# Reading a minibinder interface on a β-hydroxyacyl-ACP dehydratase

## The starting design and how it sits

The target here is the β-hydroxyacyl-ACP dehydratase from Hyphomicrobiales, an enzyme of fatty acid synthesis. The binder is a 63-residue minibinder. Every structure and every outcome below was computed; nothing was measured in a lab, so whether any of these proteins really binds is unknown.

Target sequence: MRLEYFQMLDRFVEVKADERWIRTESKVPMESPVFEGHFPGYPLMPGVLLIENMAQTCGWLVSAITGFTGLPVLAGVKEAKVRGAVFPGMELSTEGKIIHDGSGFAIADGKIKSGTTAIADARLTYRIIPYPSPEFQNTMVTWARQLDFPLDDFRKVDSKS

Starting binder sequence: GDDDKELLKRLIKILTKFEESIFGDEDSDFDKEELRDLWDKLPKRNPKVRKYFFFFVFFVLYN

Predicted starting complex, target first:
Amino acid sequence: MRLEYFQMLDRFVEVKADERWIRTESKVPMESPVFEGHFPGYPLMPGVLLIENMAQTCGWLVSAITGFTGLPVLAGVKEAKVRGAVFPGMELSTEGKIIHDGSGFAIADGKIKSGTTAIADARLTYRIIPYPSPEFQNTMVTWARQLDFPLDDFRKVDSKS
Amino acid sequence: GDDDKELLKRLIKILTKFEESIFGDEDSDFDKEELRDLWDKLPKRNPKVRKYFFFFVFFVLYN
């Protein structure tokens, strides 16, 4: 993870198209400007960045479900809980599952663990909006390819059947 | 640079105040306009800064 770059995810571990489910992994850095300020003498992962980790995990899944034709924007955070403190060097596993999608919205559940320890969970609501430009869409698709995201598993089925 | 670090630290501090309204009871002395200003000043097109992926900031600013 590079907290200063809002890069919350290191690896896509499993992406299950038929289950609308994803798991990611990330390692909390030993040092960051974020930890210098939060808190001096006591480095602690901010709870908002745990929410962001879940939002990015689920957001990739939402993007993939649309075939990268719609941009997920976080519109709601519900039932958010931080269950454990997160310190530098910890390894995080984050699961996301789309519960519902339709009418330009998606609802997903995110869960973070470290080993067997529950860290955080939330229910996330996304609005799915048009990309602000074709350049933005191309950037997202390029990133998915560079990260070896399984794009072909999530392409919309052609209506030519 | 060092200026980007200070902007980032301030941004996280403001978001942490808002976080308290998500996880518990609180009255937040939250400066949304300062958050927007800090977010706008962070480099946008640097590969090291991915501001379009900061879902929580977007949620706070536009909802």

In the starting model, the binder lay across a mostly greasy surface. Its helix 1 ran past target residues F6, P33, V34 and V48, with binder F23 near the far end reaching G47, I51 and the loop at A80, K81 and V82. Binder helix 3 sat near target Y5 and F136. The loop and helix 4 that follow it (binder F53 to F59) lay against the target helix carrying V48, I51, E52, A55 and Q56, and against the strand from L71 to V77. Polar contacts were fewer: binder K9 paired with target E36, and binder E19 hydrogen-bonded to the backbone of V48.

Each design below changed the template, meaning the best version so far.

## Helix 1, from V48 to the A80 loop

The first design combined L15->A in helix 1 with R45->K in a loop. It was predicted to weaken binding greatly, so the template stayed as it was. L15 had rested against target V48, while R45 had no steady contact. The model gave no trustworthy placement for the altered binder, so the new contacts are unknown. Alanine's smaller side chain may have filled the spot by V48 poorly, but the two swaps were not separated.

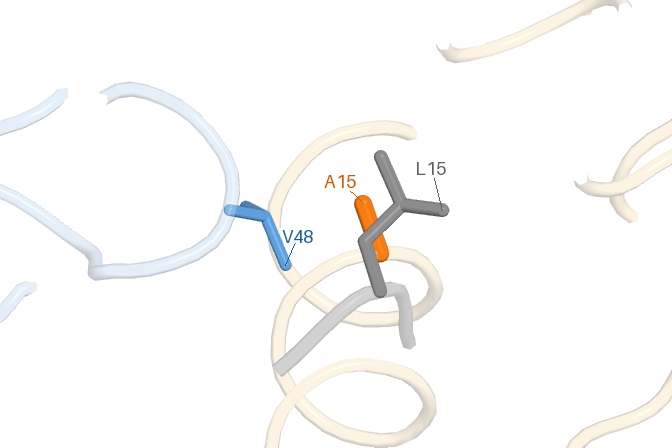
Close-up of L15->A, with the old side chain in gray, the new one in orange and target residue V48 in blue. In every panel, a dashed line is a polar contact in that particular model; the description keeps to bonds found in a majority of the models.

The next design paired F23->L in helix 1 with R50->A in helix 3. Together they were predicted to strengthen binding, and this became the template. L23 touched only A80, where F23 had also reached G47, I51, K81 and V82. R50 had made only slight contact with Y5 and F6, and A50 made none. Elsewhere, binder R45 gained a hydrogen bond to Q7, V49 met F136, and Y52 met L71. Those gains may have outweighed the losses, though neither swap can be credited alone.

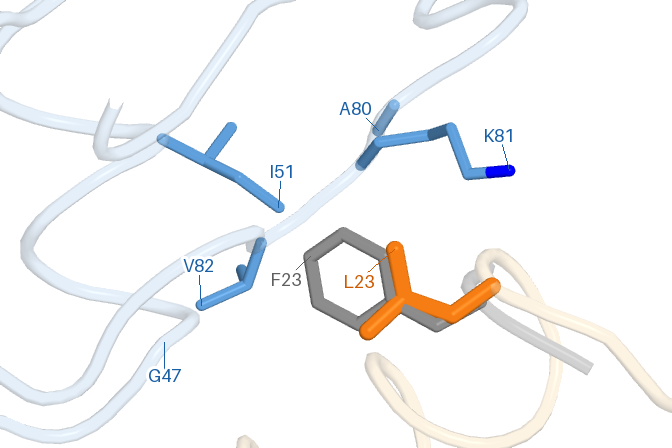
Close-up of F23->L with target residues G47, I51, A80, K81 and V82.

## Helix 3 near F136, and helix 1 at V48

V49->Q, in helix 3, was expected to hurt binding, and the template was kept. V49 had touched target F136 and T139; Q49 turned up against Y5 instead. Binder R45 also lost its hydrogen bond to Q7, and F53 its contact with Q56. A likely reason is that a polar side chain was a poor replacement for a greasy one beside F136.

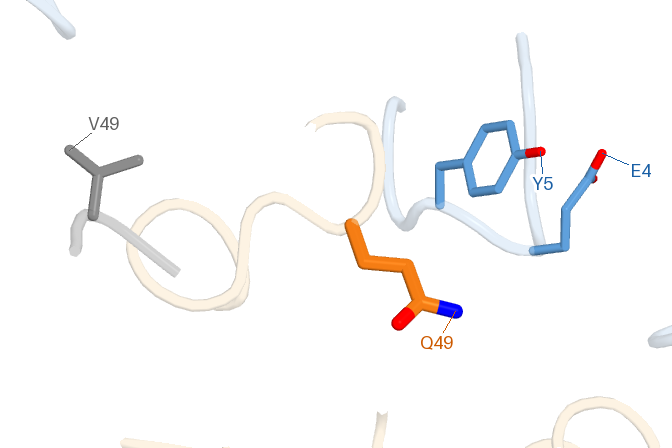
Close-up of V49->Q with target residues E4 and Y5, the old binder laid onto the new pose.

L15->F put a larger, aromatic side chain on helix 1. This swap was predicted to weaken binding by a wide margin, and L15 remained in the template. The leucine had sat against V48, but no reliable pose emerged for the phenylalanine. The extra bulk may not have fitted there.

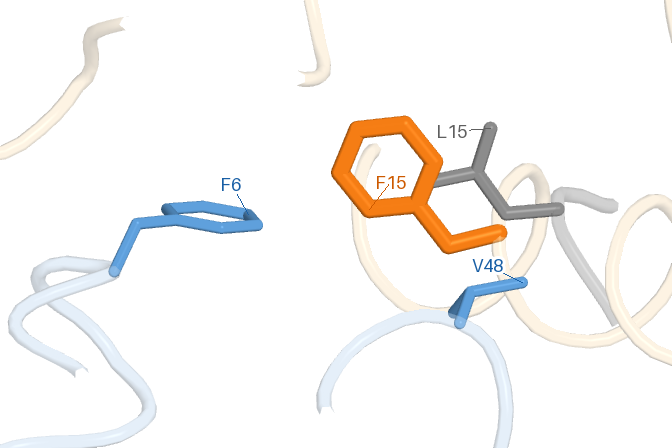
Close-up of L15->F with target residues F6 and V48.

## Helix 4 against E52 and the strands

F56->V, in helix 4, was predicted to strengthen binding, and the new version became the template. F56 had touched V48 and I51; V56 touched V48 and E52, and the binder's backbone hydrogen bond to E52 was preserved. Binder E19 now hydrogen-bonded to the backbone of G47, and K48 formed a salt bridge with E135. The smaller side chain perhaps let the binder settle into these contacts.

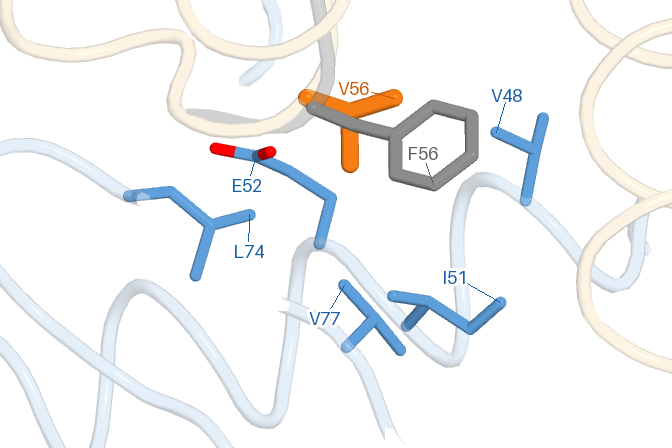
Close-up of F56->V with target residues V48, I51, E52, L74 and V77.

One position earlier, F55->S was expected to hurt binding, so F55 stayed. The phenylalanine had lain among E52, A55, Q56, V73, L74 and Y126, with a backbone hydrogen bond to E52. S55 made only fleeting contact with E52 and L74. Binder F53 and F54 picked up new neighbors (L71, and Q56 with G59), but L8 lost F6, and Y52 lost L71 and P132. Serine is probably too small and polar to replace that greasy contact.

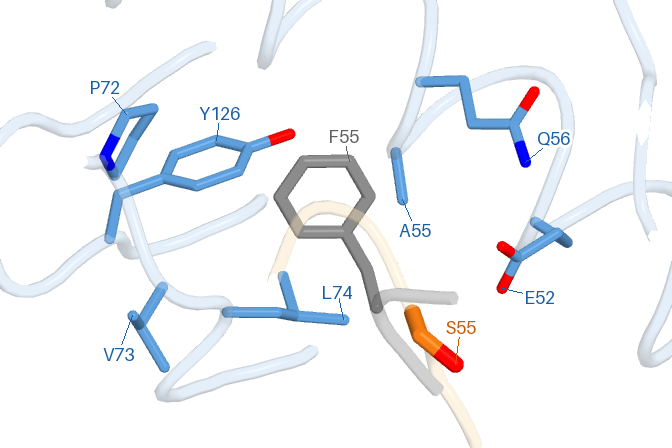
Close-up of F55->S with target residues E52, A55, Q56, P72, V73, L74 and Y126.

## From F6 to F136 and back to V48

L11->K, in helix 1, was predicted to weaken binding greatly, and the template did not change. L11 had pressed against target F6. The model could not place the lysine version with any confidence, so its contacts can't be read. A charged side chain facing an aromatic, greasy neighbor is a plausible cause.

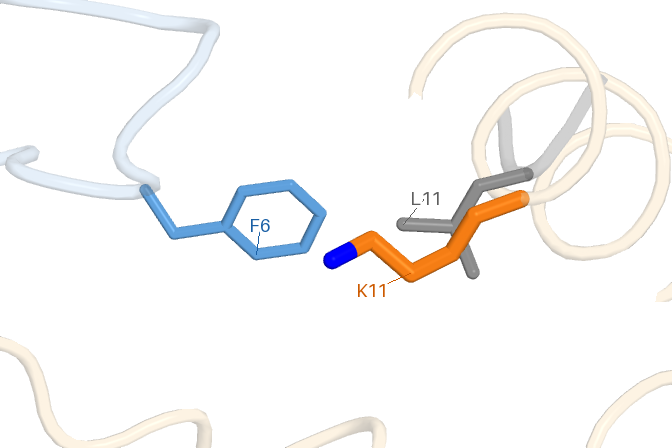
Close-up of L11->K with target residue F6.

Y52->L, in helix 3, was expected to hurt binding, and Y52 was retained. The tyrosine had touched L71, V73, P132 and F136, while L52 kept only L71 and F136. Binder V49 also lost F136, and F58 lost V73. Leucine is greasy too, so the loss may reflect its smaller reach rather than its polarity.

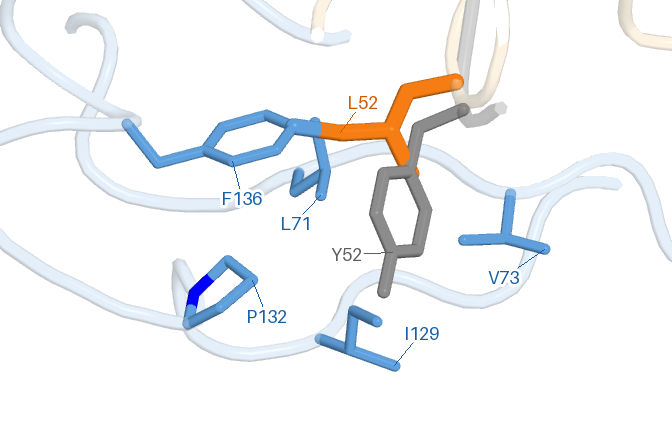
Close-up of Y52->L with target residues L71, V73, I129, P132 and F136.

The following design joined F54->L in the loop with V56->N in helix 4. The pair was predicted to weaken binding severely, and neither swap entered the template. F54 had touched F6 and E52; V56 had touched V48 and E52, with its backbone hydrogen bond to E52. No dependable pose came back. Polar asparagine beside V48 is one possible culprit, but the design cannot say which swap did the damage.

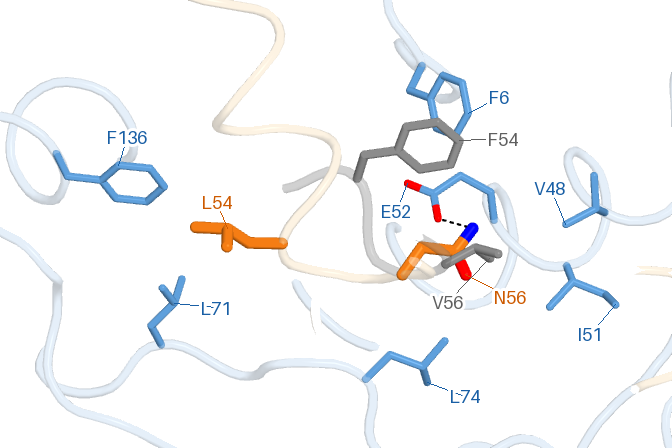
Close-up of V56->N and F54->L with target residues F6, V48, I51, E52, L71, L74 and F136.

L15->Q, in helix 1, was likewise predicted to weaken binding by a large margin, leaving L15 in place. Its contact with V48 was the one at stake, and the glutamine version had no pose worth trusting. Glutamine is similar in length to leucine, so its polarity is the likelier problem.

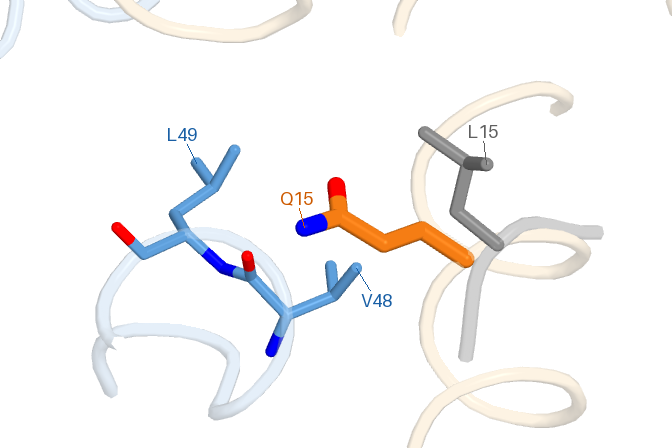
Close-up of L15->Q with target residues V48 and L49, the variant laid onto the earlier design's pose.

## Helix 1, from V77 to P46

I22->V, in helix 1, was predicted to leave binding about the same, and the template kept I22. The isoleucine had touched I51 and V77, and the valine held on to V77 alone. The salt bridge between binder K48 and target E135 also disappeared from the model. Both side chains are greasy and branched, which may be why so little changed.

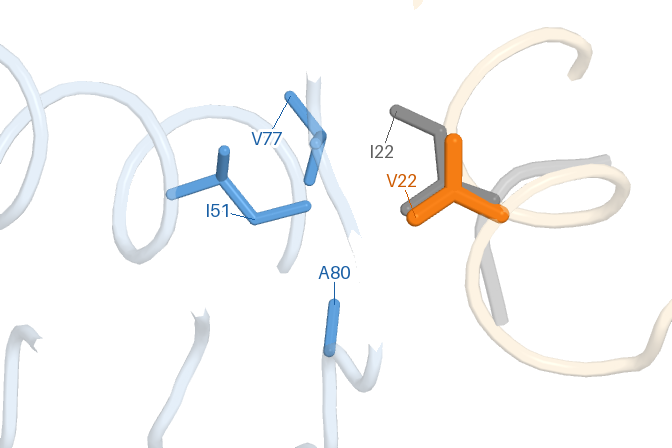
Close-up of I22->V with target residues I51, V77 and A80.

I12->A, further back along helix 1, was expected to hurt binding badly, so I12 stayed. It had filled a space among V34, P46 and L49. The alanine version gave no reliable pose. Losing most of a greasy side chain at that spot is the simplest explanation.

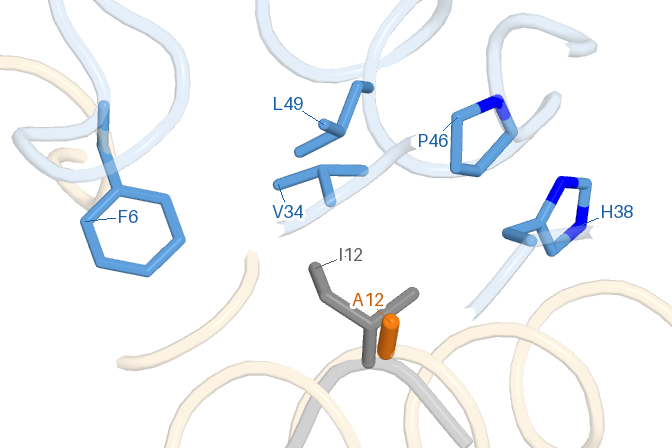
Close-up of I12->A with target residues F6, V34, H38, P46 and L49, the variant laid onto the earlier design's pose.

## The loop at position 45, and helix 4 at position 56

R45->F, in the loop before helix 3, was predicted to weaken binding, and R45 was kept. The arginine had touched Y5 and hydrogen-bonded to Q7, despite sitting near the like-charged R2 of the target. F45 found no steady partner. Binder K48 and N46 moved onto Y5 and I12 onto H38, but K5 lost P33, K9 lost its salt bridge with E36, and E19 lost its hydrogen bond to G47. Phenylalanine's side chain cannot hydrogen-bond, which fits the loss at Q7.

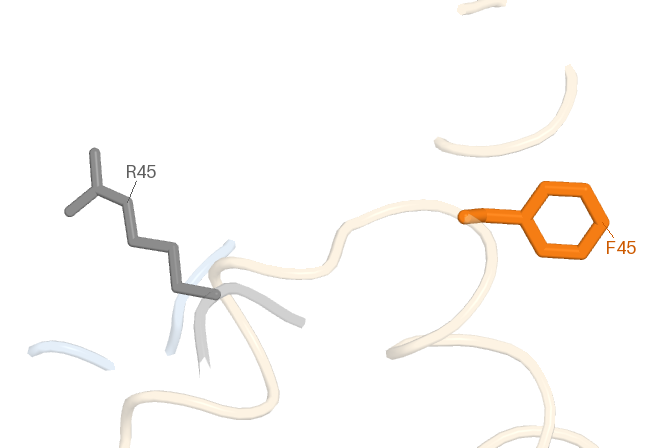
Close-up of R45->F, the old binder laid onto the new pose, with no target residue near enough to be drawn.

V56->Y, in helix 4, was predicted to weaken binding greatly, and the template kept V56. Y56 still touched V48, swapped E52 for I51 as a side-chain neighbor, and kept the backbone hydrogen bond to E52. Binder I12 lost V34, and E19 moved from G47 to I51. These shifts don't account for so large a drop, though the tyrosine's bulk may have been a strain.

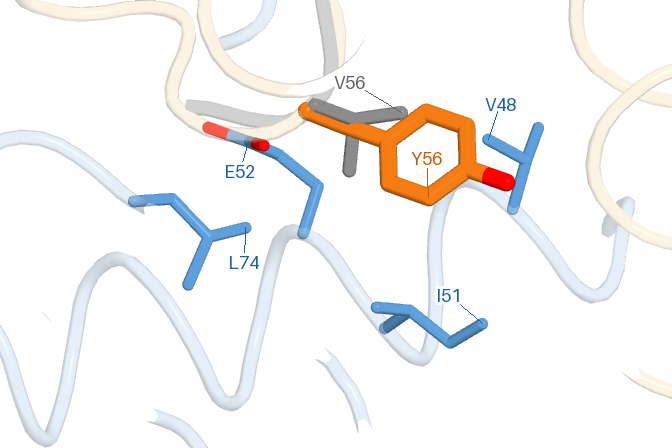
Close-up of V56->Y with target residues V48, I51, E52 and L74.

## Position 15, then the loop into helix 4

L15->V, in helix 1, was expected to hurt binding severely, and the template was unchanged. The swap kept a greasy side chain facing V48 but made it shorter, and again no pose could be relied on. Greasiness alone, it seems, was not enough; size and shape probably mattered as well.

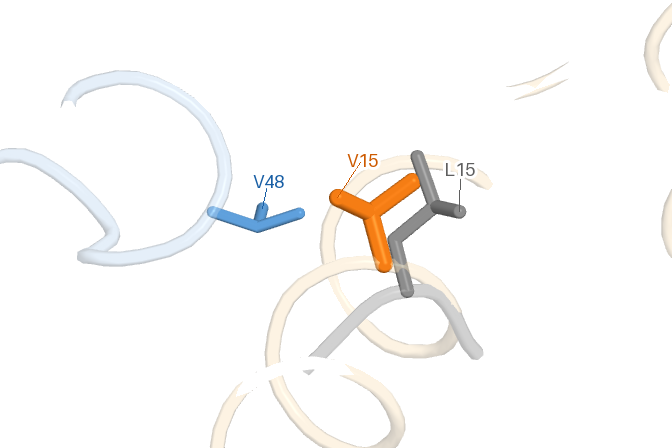
Close-up of L15->V with target residue V48.

F54->P, in the loop leading into helix 4, was predicted to strengthen binding, and it entered the template. P54 touched F6 and E52, just as F54 had. Elsewhere, K5 moved from P33 to E36 and R45 gained Q7, while L8 lost F6 and K9 lost E36. The contacts don't explain the gain. Proline's rigidity may have steadied the loop, but that is a guess.

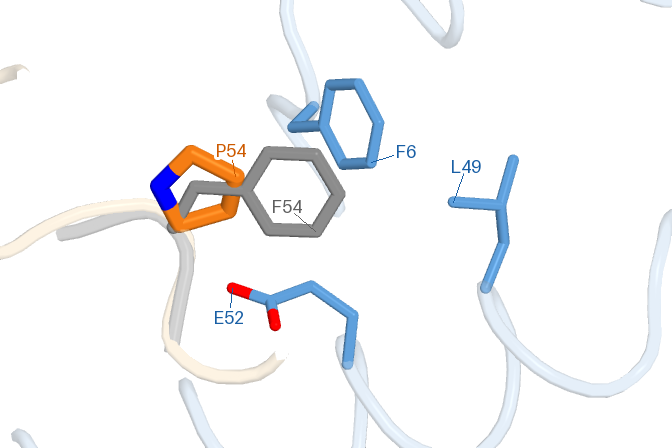
Close-up of F54->P with target residues F6, L49 and E52.

L38->T, in helix 2, was predicted to weaken binding, and L38 stayed. Neither side chain had a steady target contact, so any effect was indirect. Binder R45 lost Q7 and Y52 lost V73 and I129, while K9 gained E36. L38 may help hold the binder's own fold together, though the contacts can't show that.

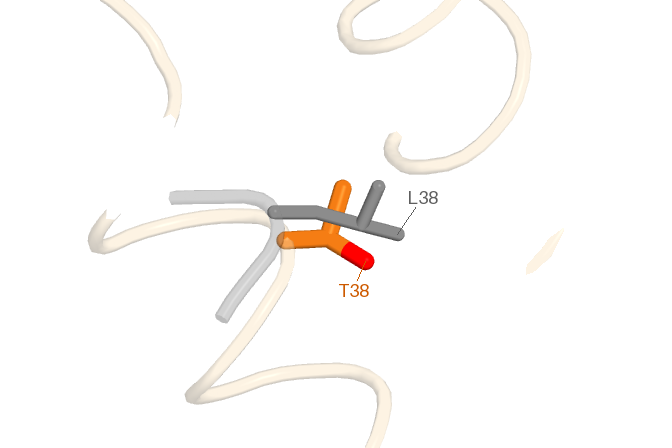
Close-up of L38->T, with no target residue near enough to be drawn.

F53->W, in the loop beside P54, was expected to hurt binding, and the template kept F53. The phenylalanine had touched Q56 and W143; W53 touched F136 instead. K9 gained E36 and I12 gained V34, but R45 lost Q7 and Y52 lost V73. The larger tryptophan may simply not have fitted where F53 sat.

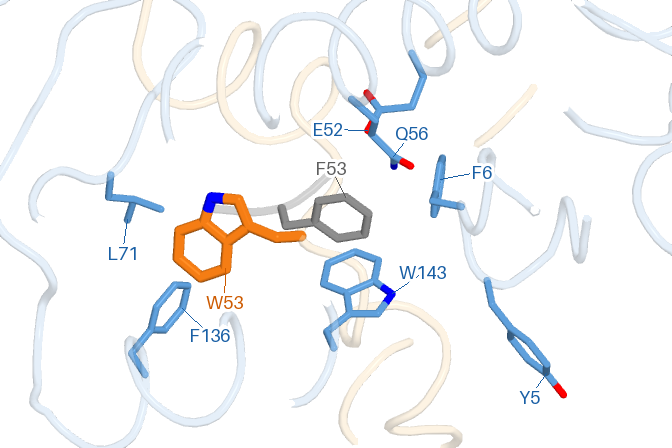
Close-up of F53->W with target residues Y5, F6, E52, Q56, L71, F136 and W143.

## The final design

The best design overall was therefore the one that brought in F54->P, on top of F23->L, R50->A and F56->V. It was predicted to bind far more strongly than the start, and its modelled interface was a confident one.

Final binder sequence: GDDDKELLKRLIKILTKFEESILGDEDSDFDKEELRDLWDKLPKRNPKVAKYFPFVVFFVLYN

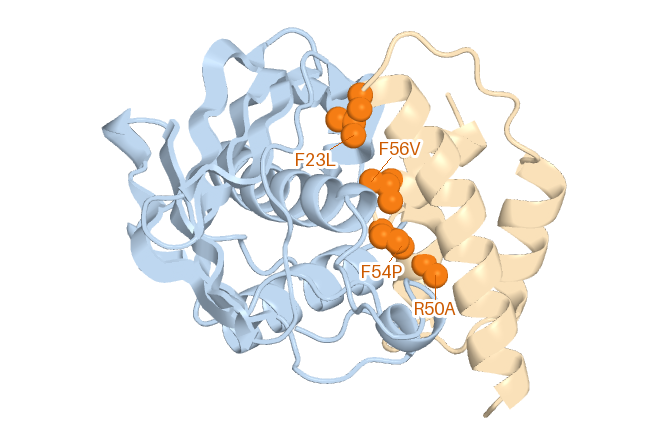
The whole final complex, target in pale blue and binder in pale orange, with the side chains that differ from the start as orange spheres.

## What this target wants from a binder

The predictions favor a greasy stripe along helix 1. Position 15, against V48, was the strictest: phenylalanine, glutamine and valine each looked much worse than leucine, as did alanine when paired with R45->K. Keep leucine at 11 facing F6, and isoleucine at 12 near P46, where alanine was too little. Position 22 was more forgiving, taking isoleucine or valine.

On the other side, the predictions favor large aromatics at 52, 53 and 55, where tyrosine, phenylalanine and phenylalanine reached L71, V73, L74, F136 and W143. Bigger was not always better, since tryptophan at 53 looked worse. Position 49 favored valine over glutamine near F136. Position 56 favored small, greasy valine over phenylalanine or tyrosine; asparagine there was tried only alongside F54->L, so its own effect is unresolved. Proline suited 54, for reasons the contacts leave open.

Polar groups seemed most useful at the rim. Arginine at 45 reached Q7 and was favored over phenylalanine, and the final model also paired K5 with E36 and K48 with E135. Leucine at 38 is worth keeping even without a target contact. The benefit of leucine at 23 and alanine at 50 was seen only for the pair.

What to avoid, by these predictions, is a charged or polar side chain in the greasy stripe, a trimmed side chain at 12 or 55, and extra bulk at 15, 53 or 56.